The starting design was a 78-residue minibinder that laid a helix across its target's helical face and paired a strand with the edge of the target's sheet. That target was a Roadblock/LAMTOR2 domain-containing protein from Chloracidobacterium. Every structure and binding effect here was computed, and none was measured.

The target: MTFLELLEGILARVEGSVGIAIMGLDGLAIEQAQVPSKMELGERVALIATSHATLLRNTMRMSSDTGVGALSELTLMSDEFLLVVRLIGREYFIILALSPGGNLGRARFELRKAHLLLEREFV

The starting binder, our first lead: MTPEEFVKEVGRQYKAAFPKARYIELGLEPGKASKSKPFQEPSVVPSPEGPLYLYPDGNFLYIPFDKETFEEVKREHQ

Modelled complex:
């Protein structure tokens, strides 16, 4: 199974999906996919994923330094979209953007499952 | 940094980057440095930019950015 096949499967199974990416915390995309009918929103997701890498890295560092726990996942809710993020090791994350009515519970489940598969690919 | 300062700074950074955000929710796995959950009950943290809200739920910590959202989170998780 390729990274692209994994991501496209998630988009198909999660209601409200707009776009998804596997990212390095340095902001570089490893793989990405979009719902074809939502190409314009998909471009927004790519920009969001890139800018979110810095915020996520800062949050991971601060959570570790304060002892509140190790950040494993994050959800951002806004009127325009939902972002669902899952950390993969210490250097990567997967980010899925949904329309506001998207299925958040299914999104979290799919990203947790993808994390287990991706751990074998990232050391 | 204290757990309270962590919430303030995370909230500040995310609110600045996403002004239309209603909340963030953090999944925080216990580590060797974490002896127990740092937050036991919902609370309001004062800050220079106004009150910051927080709602702990298991390994998750909700950080609503306004009172209306905080009340919704509380109602949803009662």
């Amino acid at each position: 199974m390729t990274f692209l096949e994994l991501l496209e499967g998630i988009l198909a199974r999660v209601e409200g999906s707009v776009g998804i990416a596997i990212m390095g915390l340095d902001g570089l995309a490893i793989e990405q996919a979009q719902v074809p009918s939502k190409m314009e929103l998909g471009e927004r997701v790519a920009l969001i994923a890139t800018s979110h890498a810095t915020l996520l890295r800062n949050t991971m560092r601060m959570s570790s330094d304060t002892g509140v726990g190790a950040l494993s996942e994050l959800t951002l809710m806004s009127d325009e979209f939902l972002l669902v993020v899952r950390l993969i090791g210490r250097e990567y994350f997967i980010i899925l953007a949904l329309s506001p009515g998207g299925n958040l519970g299914r999104a979290r489940f799919e990203l947790r499952k993808a994390h287990l598969l991706l751990e074998r690919e990232f050391v | 940094m204290t757990p309270e300062e962590f919430v303030k700074e995370v909230g500040r950074q995310y609110k600045a980057a996403f002004p239309k955000a209603r909340y963030i929710e953090l999944g925080l796995e216990p580590g060797k440095a974490s002896k127990s959950k740092p937050f036991q009950e919902p609370s309001v943290v004062p800050s220079p930019e106004g009150p910051l809200y927080l709602y702990p739920d298991g390994n998750f910590l909700y950080i609503p950015f306004d009172k209306e959202t905080f009340e919704e989170v509380k109602r949803e998780h009662q």

We began with the binder substitutions Tyr14Trp, Glu25Gln and Leu28Ala. On the target, the tyrosine had hydrogen-bonded to His52, the glutamate had paired with Arg108, and the leucine had touched Val68, Gly69 and Leu71. In this variant, the binder's predicted hold was about unchanged. Trp14 bonded to target Thr59 and Gln25 to Thr75 and Arg108, perhaps offsetting the packing that alanine gave up.

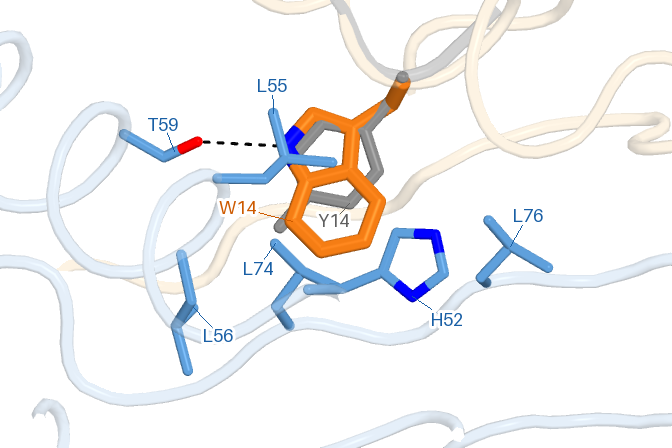
Tyr14Trp near target His52 and Thr59, with the old side chain gray, the new orange and target residues blue. These views use one predicted model apiece and draw its polar contacts as dashes; a bond that most other predictions lack is treated as absent in the text.

Next came Glu25Asp, Leu26Glu and Pro38Arg, at positions touching target Arg108, Leu71 and Leu74, and Val68, respectively. Predicted binding worsened sharply. No reliable pose emerged, possibly because Glu26 put a charge among the target's leucines.

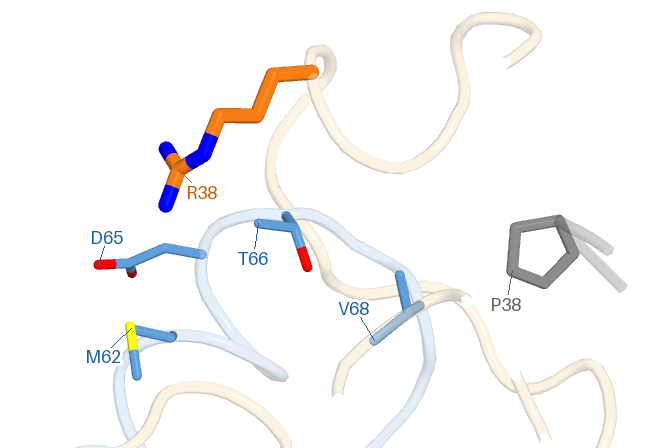
Pro38Arg, overlaid on the earlier pose, near target Asp65 and Val68.

Met1Thr, Ile24Lys and Gly27Tyr replaced residues lying against target Met62, Leu76 and the Ser72–Glu73 backbone. Here's what they did: they greatly lowered predicted affinity. The binder could not be placed with confidence, though lysine seemed an unlikely partner for the target's hydrophobic Leu76.

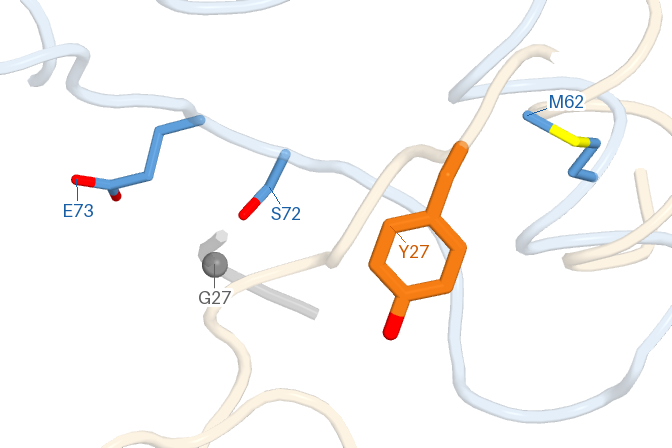
Gly27Tyr, overlaid on the earlier pose, beside target Ser72 and Glu73.

Phe6Lys and Glu9Leu changed neighbors of target Met62, while Leu28Phe changed a neighbor of Val68. The modelled grip stayed much the same. Lys6 lost packing but formed a salt bridge with target Asp65, and Phe28 reached Ser63 and Ala70, plausibly an even trade.

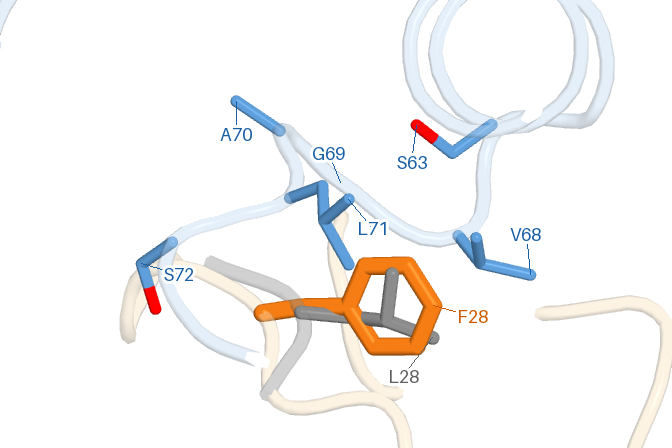
Leu28Phe near target Ser63, Val68 and Leu71.

Then came Arg22Lys and Glu29Val, where the backbone bonded to target Met77 and Ala70, with Ser34Asp, where serine grazed Gly67. Predicted binding held roughly level. Asp34 settled against target Gly67 and both backbone bonds survived, which probably explained the tolerance.

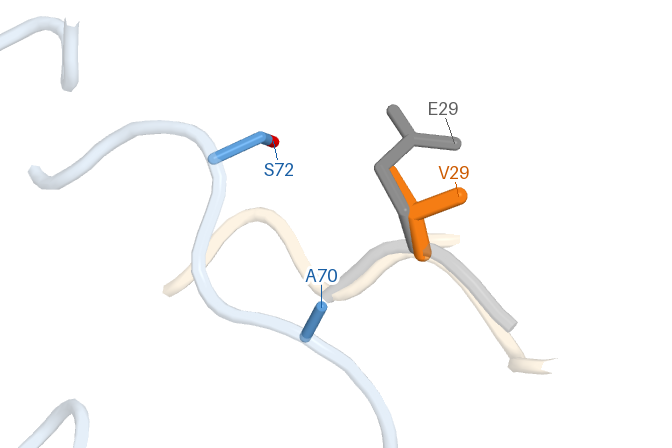
Glu29Val beside target Ala70 and Ser72.

Phe6His altered the ring covering target Met62 and Val68, and Ala21Tyr and Ile24Tyr enlarged residues touching Leu76. Together they cut computed affinity severely. No dependable pose remained, and I suspect the tyrosines crowded the sheet edge.

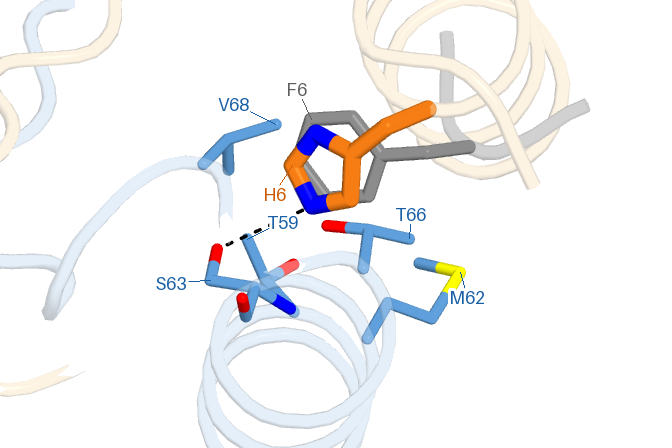
Phe6His near target Met62, Thr66 and Val68.

Still on the starting design, Glu25Val removed the partner of target Arg108, Gly27Glu added a side chain opposite target Glu73, and Glu72Lys changed a binder residue without steady contacts. The predicted hold was stronger, and this became the current lead. Val25 packed against target Thr75, while Glu27 formed salt bridges with Arg86 and Arg112 despite the nearby like charge of Glu73. Those contacts, or valine's liking for strands, may have helped, but no substitution was tested alone.

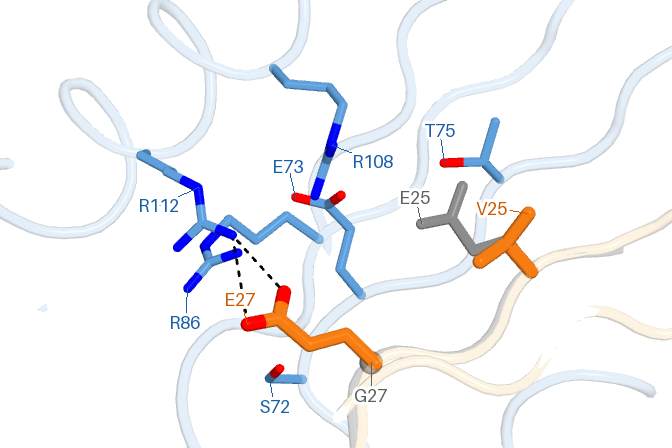
Gly27Glu and Glu25Val near target Thr75, Arg86, Arg108 and Arg112.

Gln13Glu, Arg22His and Glu27Tyr replaced the partners of target Asn58, Asp79, and Arg86 and Arg112. Modelled binding held about steady. His22 hydrogen-bonded to target Asp79, and Tyr27 lay against Glu73 without the salt bridges, suggesting that those were dispensable.

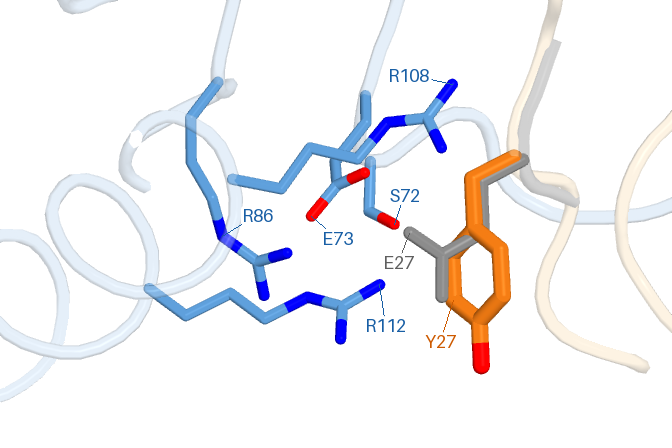
Glu27Tyr near target Glu73, Arg86 and Arg112.

Phe18His changed a ring nestled among target Ile48, Leu55, Leu76, Phe81 and Leu83, while Pro38Glu and Leu54Ile changed binder residues with no steady contact in the current lead. These substitutions raised predicted affinity, and all were carried forward. His18 kept only target Leu76 and Phe81, and the others gained no partners, so the contacts did not explain the gain.

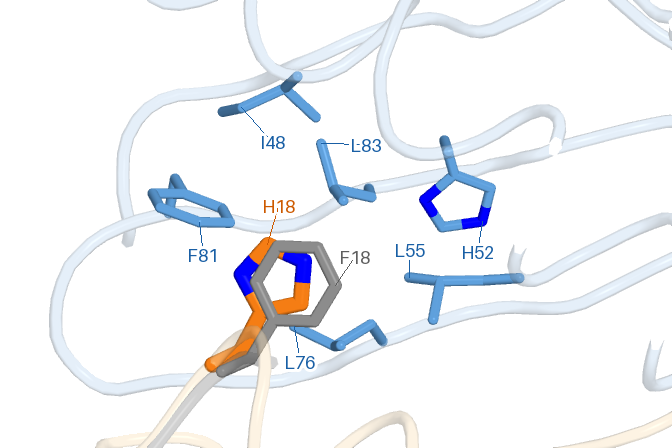
Phe18His among target Ile48, Leu76 and Phe81.

Arg22Asn, Ile24Leu and Phe39Ile followed, at residues touching target Asp79, Leu76 and Val68. In this design the computed hold was weaker. Leu24 added target Leu74, but losing the Asp79 salt bridge and the ring against Val68 may have cost more.

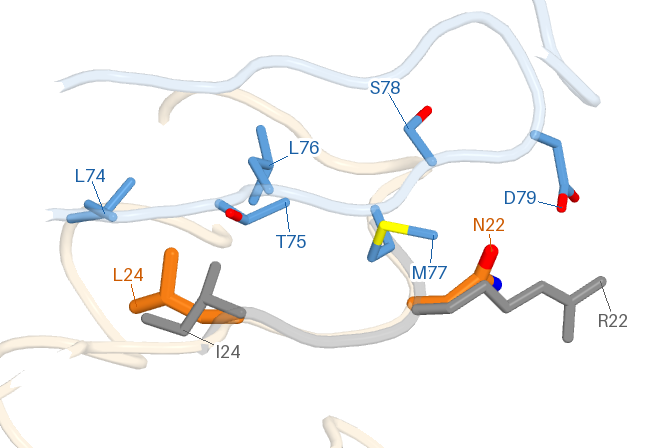
Arg22Asn and Ile24Leu near target Leu74, Leu76 and Asp79.

Glu9Asp shortened a neighbor of target Met62, Gln13Glu changed a residue now just brushing Asn58, and Glu27Leu removed the partner of Arg86 and Arg112. Predicted binding worsened. Asp9 still touched target Met62, and Leu27 kept the backbone bonds without the salt bridges. Since the Tyr27 design had tolerated that loss, the bridges alone seemed an incomplete explanation.

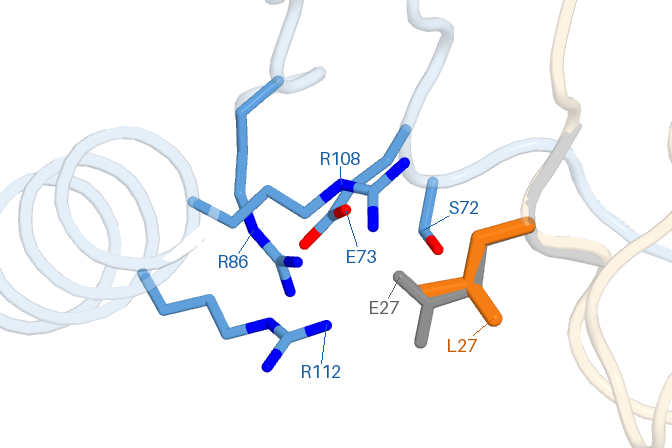
Glu27Leu near target Glu73, Arg86 and Arg112.

Met1Tyr, Ala17Met and Phe60Ile replaced binder residues resting on target Met62 and Thr66, Leu55, and Arg108. Their effect was to lower expected affinity. Met17 reached target Ser51, but Tyr1 missed Thr66, Ile60 lost contact, and binder Glu27 traded Arg86 for Arg108. Any of those losses could have contributed.

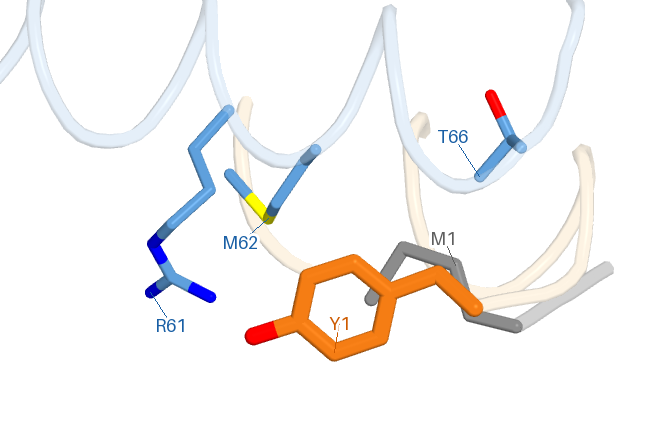
Met1Tyr near target Met62 and Thr66.

Tyr14Leu removed the ring bonded to target His52, while His18Phe and Val25Glu restored the original residues beside Phe81 and Thr75. The predicted hold was far weaker. Phe18 and Glu25 recovered old contacts, but Leu14 touched only target Leu55. Losing the aromatic ring probably hurt, although the reversions may also have undone earlier gains.

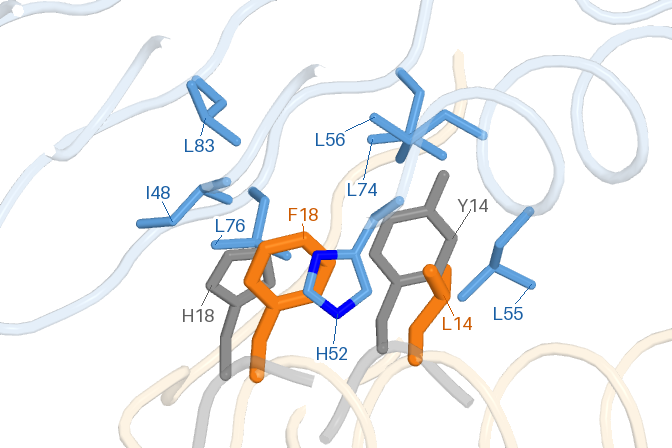
His18Phe and Tyr14Leu near target His52, Leu55 and Leu76.

Phe6Pro, Tyr14Phe and Leu28Tyr changed residues against target Met62 and Val68, His52, and Leu71. Computed binding worsened. Tyr28 added target Gly69 and Ala70, but Pro6 left Val68 and Phe14 could not hydrogen-bond to His52. Proline may also have strained the binder's helix.

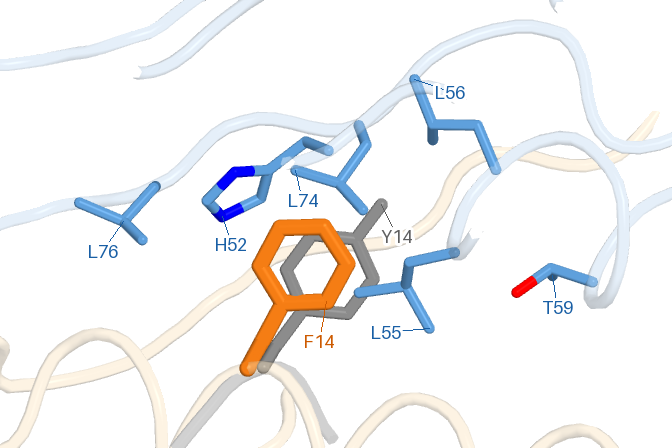
Tyr14Phe near target His52, Leu55 and Leu74.

Phe6Leu, Tyr23Phe and Leu26Trp altered residues lying on the target's Met62 patch, Met77, and Leu71 and Leu74. They lowered predicted affinity steeply. Phe23 kept its contacts, but Leu6 lost target Ser63 and Thr66, and Trp26 lost Leu74. Because a design with Lys6 had been tolerated, tryptophan's bulk seemed the likelier cause.

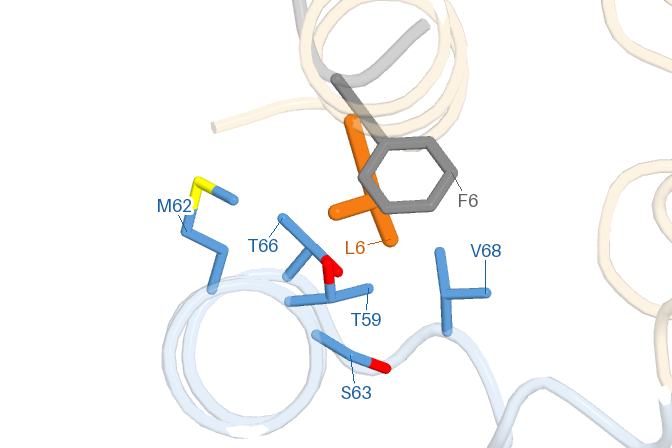
Phe6Leu near target Met62, Ser63 and Thr66.

Ala33Leu and Ser36Ile changed loop residues that met target Val68 through a backbone bond and a glancing touch, and Pro64Ile changed a binder residue with no steady partner. The modelled hold was stronger, making this the current lead. Leu33 and Ile36 both packed against target Val68, so better burial of that valine may have helped.

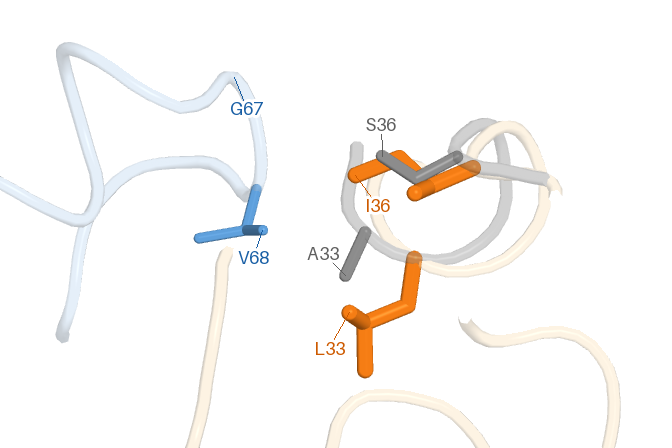
Ala33Leu and Ser36Ile beside target Gly67 and Val68.

That design was the best overall, with a confidently modelled interface and far better predicted binding than the start. It carried Phe18His, Glu25Val, Gly27Glu, Ala33Leu, Ser36Ile, Pro38Glu, Leu54Ile, Pro64Ile and Glu72Lys.

Its sequence: MTPEEFVKEVGRQYKAAHPKARYIVLELEPGKLSKIKEFQEPSVVPSPEGPLYIYPDGNFLYIIFDKETFEKVKREHQ

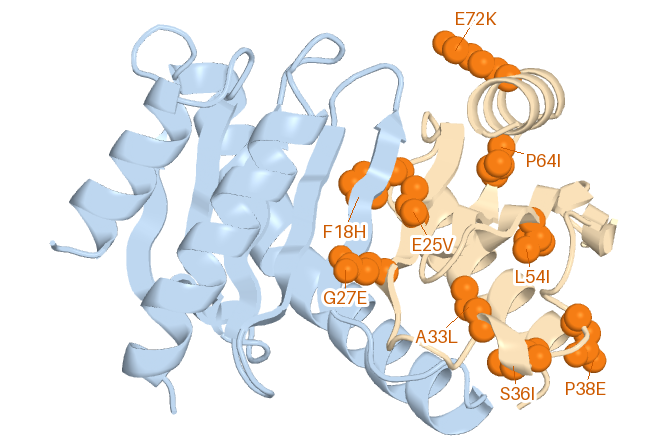
The final complex, with the target pale blue, the binder pale orange and side chains that differ from the start as orange spheres.

So what did this target want? The predictions favored a binder strand, positions 22 to 27, paired through its backbone with target Ser72 to Met77. Along it, moderately sized hydrophobic residues, Ile24, Val25 and Leu26, covered target Leu76, Thr75, Leu74 and Leu71. At its ends they favored Arg22 and Glu27, facing opposite charges, though histidine and tyrosine did about as well. On the binder's helix they favored Phe6 over target Met62 and a hydrogen-bonding aromatic at position 14, with histidine sufficient at 18 just beyond. Around target Val68 they favored hydrophobic loop residues at binder positions 33 and 36.

They disfavored designs with charges or large rings at binder positions 24 and 26, proline in the helix, or leucine at 14. Because the substitutions came in groups, each of these preferences remained an inference.